The target was a flavin reductase family protein from Chloroflexota.

Target sequence: MRQVTPQEALSRKYPEWIVLVVSCAANGQVNVMPAGWSMVCSAKPPLYAVSVSPKRFTHKAILDSRAFVIAAPGPDMGEAVWYTGNHSGYDGDKMPASGLKTRPGTATPVPLIEGAVFNLECRLVQQVETGDHTVFVGEIVAAHVDDSVEGRLMNFGDGIYGLAQLVESTRYEAK

Starting minibinder: KIYEIDLYTAKGEFLRQSFFPEGEDLEEKLLKIIKKQDADEYLVEVEDRQGNAVKYFVIKEGDKVKIIKL

The predicted pose of the binder on its target:
Amino acid sequence: MRQVTPQEALSRKYPEWIVLVVSCAANGQVNVMPAGWSMVCSAKPPLYAVSVSPKRFTHKAILDSRAFVIAAPGPDMGEAVWYTGNHSGYDGDKMPASGLKTRPGTATPVPLIEGAVFNLECRLVQQVETGDHTVFVGEIVAAHVDDSVEGRLMNFGDGIYGLAQLVESTRYEAK
Amino acid sequence: KIYEIDLYTAKGEFLRQSFFPEGEDLEEKLLKIIKKQDADEYLVEVEDRQGNAVKYFVIKEGDKVKIIKL
Repeated sequence: MRQVTPQEALSRKYPEWIVLVVSCAANGQVNVMPAGWSMVCSAKPPLYAVSVSPKRFTHKAILDSRAFVIAAPGPDMGEAVWYTGNHSGYDGDKMPASGLKTRPGTATPVPLIEGAVFNLECRLVQQVETGDHTVFVGEIVAAHVDDSVEGRLMNFGDGIYGLAQLVESTRYEAK
Repeated sequence: KIYEIDLYTAKGEFLRQSFFPEGEDLEEKLLKIIKKQDADEYLVEVEDRQGNAVKYFVIKEGDKVKIIKL
């Protein structure tokens, strides 16, 4: 084992799960940003946290609307994840070129992503400044699942996306 | 390769971010994003995703920009 910088160590975290953070700006612009820095952070109440740079359009949109959607990307969404991660909502509406389709939310003004494994409608309940990012904590006030969506998209780094795959499987059970 | 452009006021207040594909014209890109801004002077940071950054002082002069590497 050799000692390294935090940056070098964290570069080894790939592949990792990635989500789409959906927001709606005050002017009605829908924005989607991929995020790897997210987690379920409470069961009761159900809370979801996502770390967002103040430099991202999503940051302002969440602060203004106090809501966001967490969408788990479908297996065919690698290009959309890459595109939305490499284009800014500050440069204009990126939804048409992303190829993502939306439908209205049920509990928040933020739309849902069609073809996602799930969509979590989150109401902002807390924000924490964590160095150069803000952790937004949302209560999941509505949740949606598409059981027809199979496969789980993973971020391999360097613009490479792939599906999670069981290579060899062992079920571990209590004796 | 895609770089991040961070635009700040001359006093260091964040204004907006954009993305900059390698090989595109930086002057043309800066003119486009600064054209909609009110001030004449800006700080700009162009960074890769490995933590390396180049800083510029940018001056809006009519329909052109003057770019000074810091």

All structures and effects on binding described here were predicted by computer, and none was measured at the bench.

The first variant changed the binder's Glu47 to Asp. Glu47, on the third strand, had formed a salt bridge with the target's Lys55. By the model, the variant was more likely to bind than the starting design, and it became the parent. The shorter Asp kept no steady contact with the target, so the contacts did not explain the gain, though the bridge was evidently dispensable.

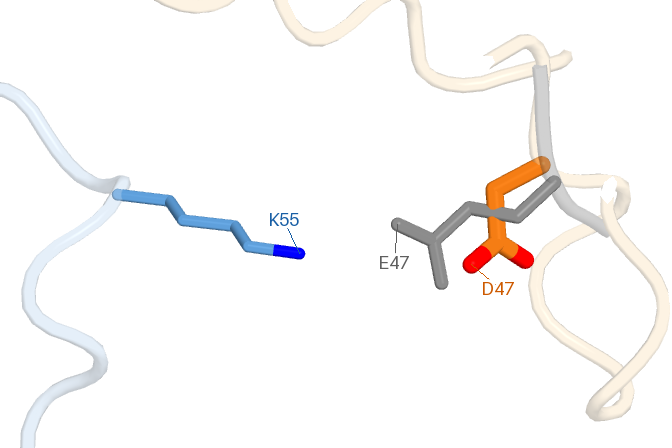
Binder Glu47 to Asp beside target Lys55, with the old side chain in gray, the new one in orange and the target in blue. Each close-up shows one of several predicted models, with close polar atoms joined by dashes; a bond that most other predictions lack is treated as absent in the text.

Phe19, on the binder's second strand, lay against the target's Asn86, His87 and Ser88 and was mutated to Asp. Predicted binding became far less likely, and the parent was kept. The model could no longer place the binder with confidence. A small, charged side chain probably could not replace the broad surface of the ring.

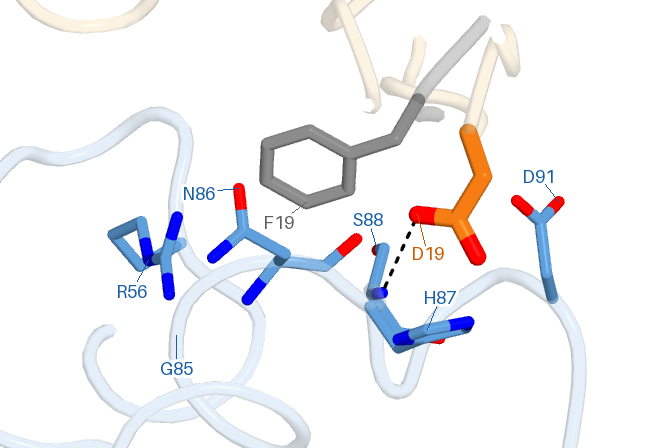
Binder Phe19 to Asp, with target Arg56, Gly85 to Ser88 and Asp91.

On the binder's first strand, Glu4 to Ile replaced an acid that paired with the target's Arg56. The model rated this variant far less likely to bind, and it was dropped. No reliable arrangement of the two chains emerged. Ile offers nothing to a positive charge, which suggested that the salt bridge mattered.

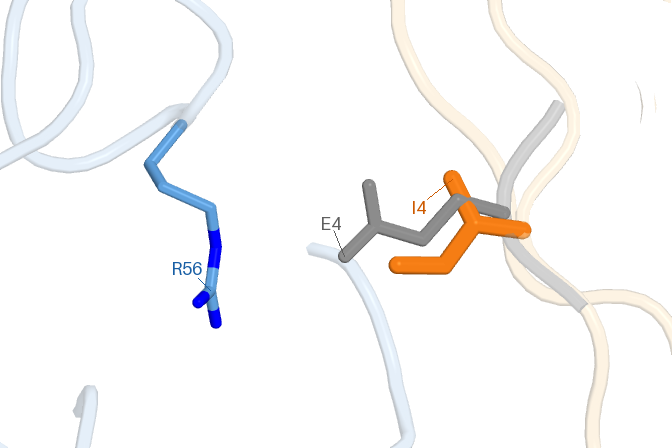
Binder Glu4 to Ile, with target Arg56.

Phe14 to Tyr added a hydroxyl to a binder loop residue that rested on the target's Lys55. The result was less likely to bind, by the model, and was set aside. Tyr still lay against Lys55 and also made a hydrogen bond to its backbone. That bond may not have repaid the cost of taking water away from the polar groups.

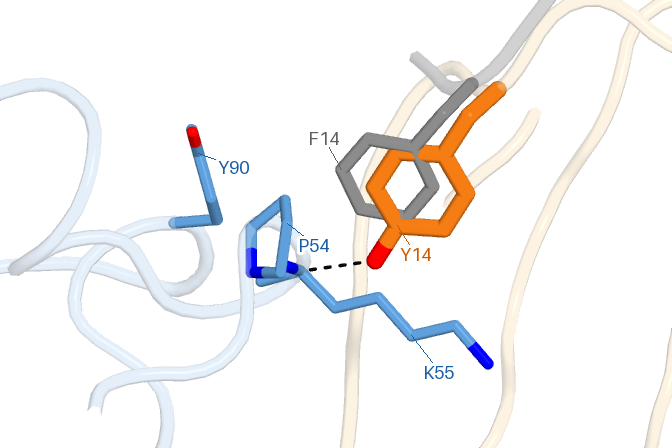
Binder Phe14 to Tyr, with target Pro54, Lys55 and Tyr90.

The binder's Tyr8, on the first strand, only grazed the target's Lys55 and was changed to Phe. The modelled likelihood of binding stayed about the same, as did the parent. Phe made no lasting contact with the target, so the hydroxyl seemed to have contributed little.

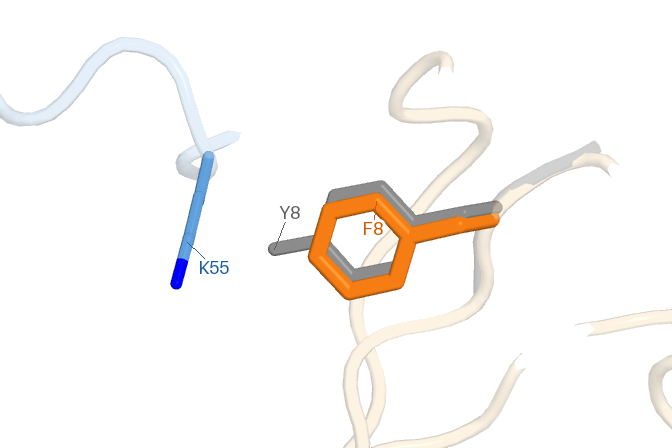
Binder Tyr8 to Phe, with target Lys55.

Glu4 to Gln put a neutral amide in place of the binder acid that bridged to the target's Arg56. This made binding less likely in the model, and Glu was retained. Gln had no steady partner on the target. Since the two side chains are nearly the same size, the missing charge was the probable cause.

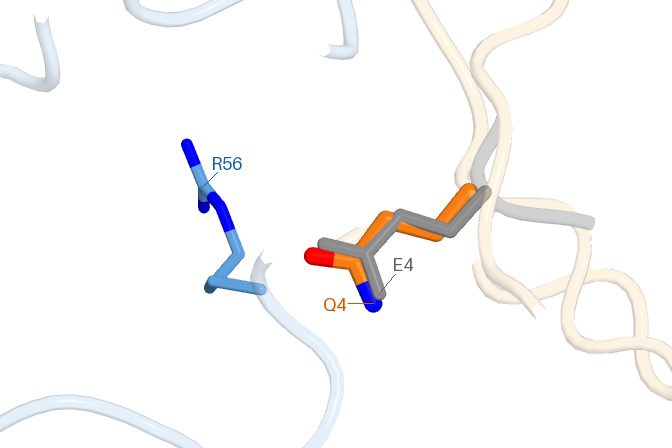
Binder Glu4 to Gln, with target Arg56.

Another variant mutated the binder's Phe19 to Ile, removing the ring that covered the target's Asn86, His87 and Ser88. It was predicted to be far less likely to bind and was discarded. Ile touched Asn86 and His87, and its backbone formed a hydrogen bond with the target's Asp91. However, it did not reach Ser88, and the binder's Gln17 lost its backbone hydrogen bond to that residue. A branched side chain apparently seated the strand differently from a flat ring, so being hydrophobic was not enough.

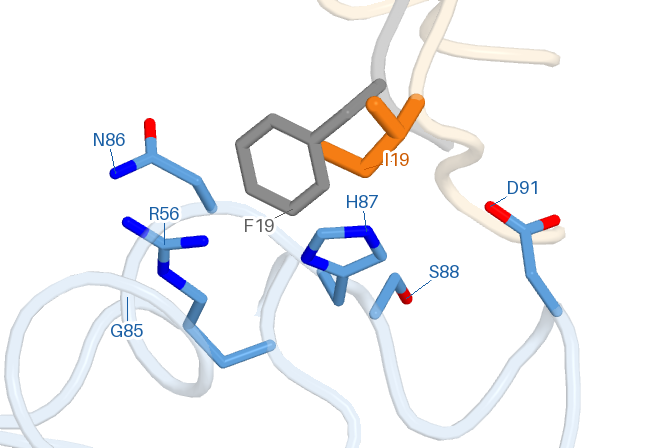
Binder Phe19 to Ile, with target Arg56, Gly85 to Ser88 and Asp91.

Arg49, in a binder loop, was changed to Gln. It had made hydrogen bonds to the target's Asn86 and the backbone of Gly85, while sitting near the like charge of the target's Arg56. The model judged the variant less likely to bind, so the parent stood. Gln merely brushed Asn86. The two hydrogen bonds were presumably worth more than any relief from repulsion.

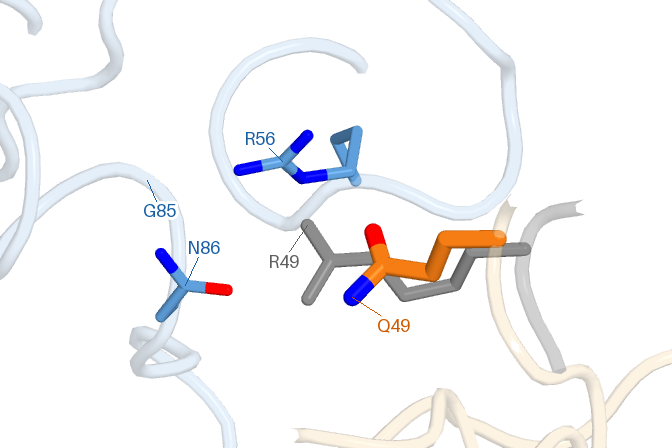
Binder Arg49 to Gln, with target Arg56, Gly85 and Asn86.

Phe14 to Leu exchanged the binder ring on the target's Lys55 for an aliphatic side chain. Binding was less likely, by the model, and the mutation was not kept. Leu still touched Lys55, so the contacts gave no clear reason. Taken with the Tyr variant, this hinted that a plain aromatic face best suited the lysine's hydrocarbon stem.

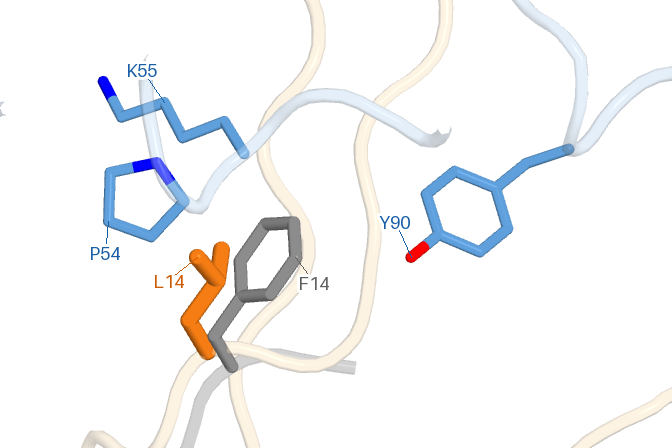
Binder Phe14 to Leu, with target Pro54, Lys55 and Tyr90.

The binder's Phe19, which lay across the target's Asn86, His87 and Ser88, was next mutated to His. The prediction made this variant far less likely to bind, leaving the parent in place. The model found no convincing way to dock it. Although His is aromatic, its ring may have been too small and polar for this patch.

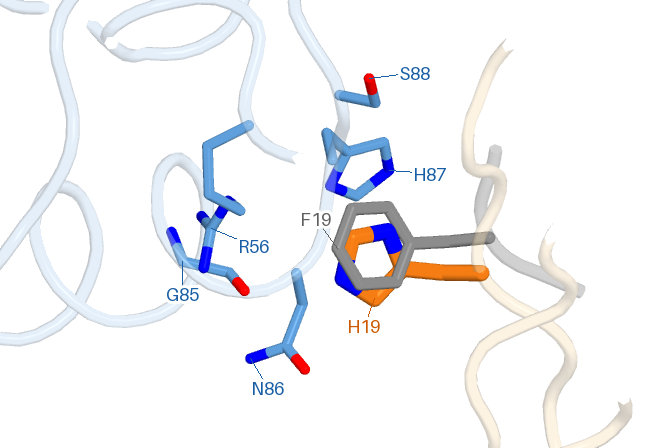
Binder Phe19 to His, with target Arg56 and Gly85 to Ser88.

Phe19 to Tyr added a hydroxyl to the same binder ring over the target's Asn86, His87 and Ser88. By the model, this variant was more likely to bind, and it became the parent, carrying Asp47 and Tyr19. Tyr kept all three contacts. Nearby, the binder's Gln17 gained a further hydrogen bond to the target's Ser88 and stopped leaning on Lys55. The six-membered ring probably preserved the fit that Asp, Ile and His had lost, and the small rearrangement may have supplied the gain.

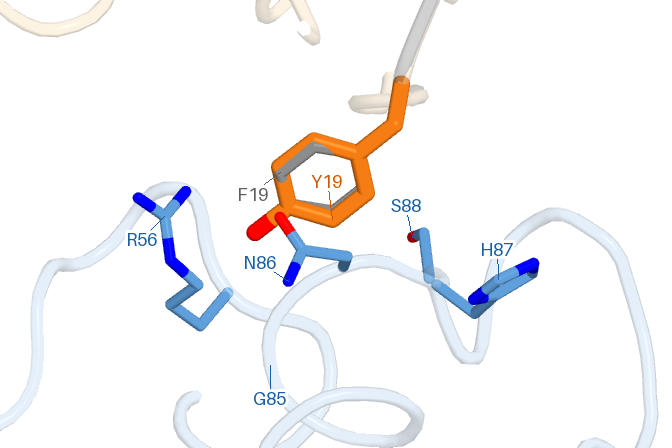
Binder Phe19 to Tyr, with target Arg56 and Gly85 to Ser88.

Arg49 to Glu reversed the charge of the binder residue that hydrogen-bonded to the target's Gly85 backbone and Asn86. The variant came out far less likely to bind in the model and was rejected. Its position on the target was left uncertain. Glu cannot donate a hydrogen bond to a backbone carbonyl, so both mutations here pointed to a need for a long donor.

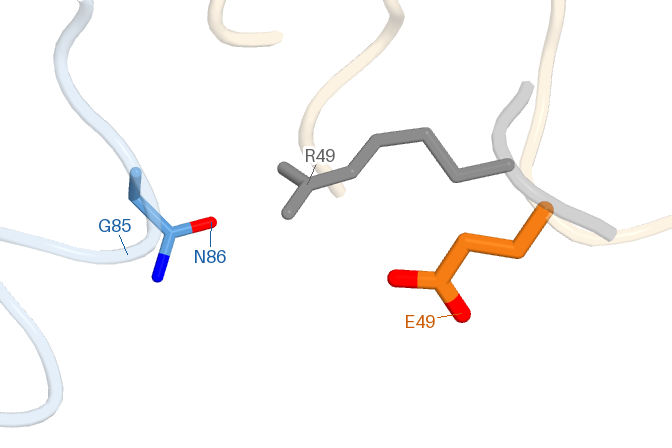
Binder Arg49 to Glu, with target Gly85 and Asn86.

Asn52, a binder loop residue with no steady target contact, was mutated to Lys. The model found it about as likely to bind as the parent, which was retained. Lys also stayed clear of the target, probably too far away for its charge to matter.

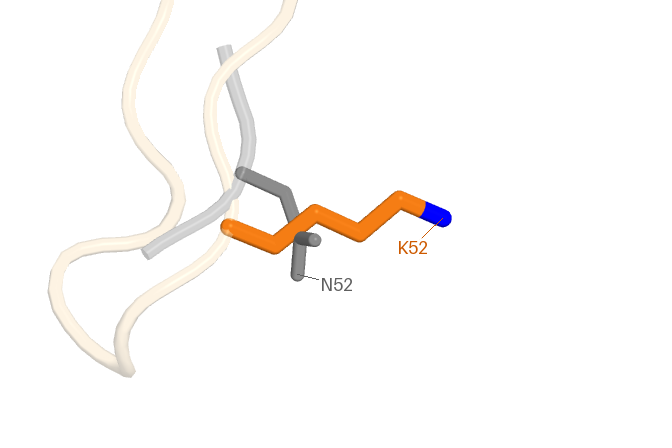
Binder Asn52 to Lys, with no target residue near enough to be drawn.

Asp6 to Trp altered a residue on the binder's first strand that both touched the target's Lys55 and formed a salt bridge with it. The modelled chance of binding fell, and Asp stayed. Trp lay against Lys55 but could not pair with its charge. Unlike the bridge from position 47, this one appeared to be useful, and bulk did not replace it.

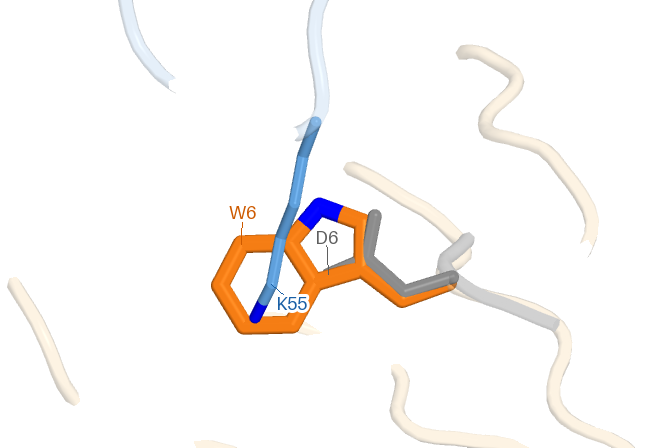
Binder Asp6 to Trp, with target Lys55.

Gln17, on the binder's second strand, was changed to Asp. It had made hydrogen bonds to the target's Ser88 through both backbone and side chain. The variant was more likely to bind, according to the model, and became the parent, with Asp17 joining Tyr19 and Asp47. Asp kept both bonds and added a salt bridge to the target's Arg56, while the binder's Tyr19 gained a hydrogen bond to that arginine. The gain probably came from engaging Arg56 more fully without giving up Ser88.

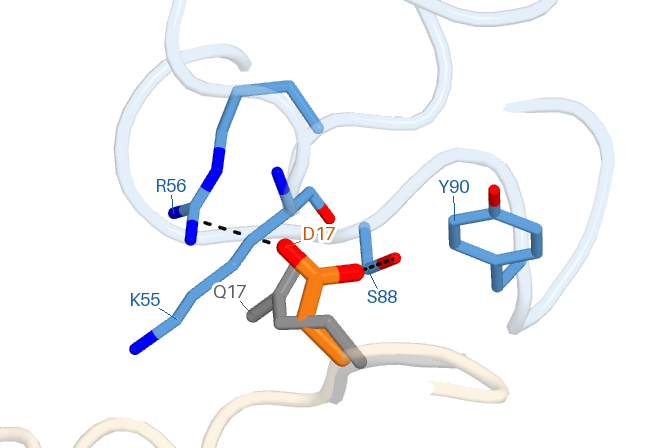
Binder Gln17 to Asp, with target Lys55, Arg56, Ser88 and Tyr90.

In this parent, Glu4 to Val replaced another binder acid paired with the target's Arg56. The model made the variant less likely to bind, and it was not adopted. Val scarcely reached Arg56, which picked up a salt bridge with the binder's Asp6. Meanwhile, the binder's Tyr19 lost its hydrogen bond to Arg56, and Asp17 lost its backbone bond to the target's Ser88. As with Ile and Gln, removing the charge seemed costly, perhaps because Glu4 held the arginine in position.

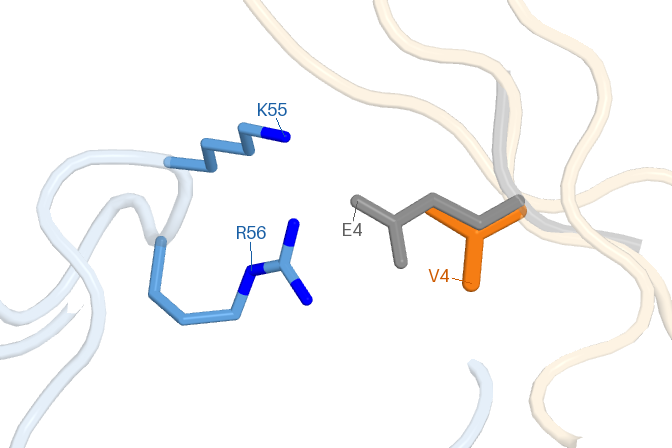
Binder Glu4 to Val, with target Lys55 and Arg56.

The best design overall carried Gln17 to Asp, Phe19 to Tyr and Glu47 to Asp. By the model, it was far more likely to bind than the starting design, and its interface was predicted with confidence.

Final minibinder: KIYEIDLYTAKGEFLRDSYFPEGEDLEEKLLKIIKKQDADEYLVEVDDRQGNAVKYFVIKEGDKVKIIKL

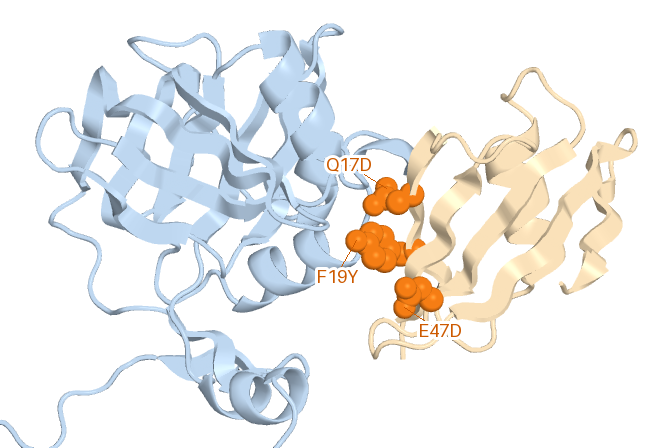
The final complex, with the target in pale blue, the binder in pale orange and the side chains that differ from the start as orange spheres.

For this target, the predictions favored acids facing Lys55 and Arg56, together with a large aromatic ring over Asn86, His87 and Ser88. On the binder, that meant Glu4 and Asp17 for Arg56, Asp6 and Phe14 for Lys55, and Tyr, ahead of Phe, at position 19. They also favored Arg49 as a long hydrogen-bond donor to the target's Gly85 and Asn86. Other binder contacts went untested: Ile2 with the target's Trp82 and Asn86, Arg16 with Tyr90 and Asp91, and Ser18 and Lys29 with Asp91. Binder positions 8 and 52 tolerated the mutations tried, and position 47 needed no salt bridge.

The predictions weighed against neutral residues at binder position 4, Trp at 6, Tyr or Leu at 14, smaller or nonaromatic side chains at 19, and Gln or especially Glu at 49.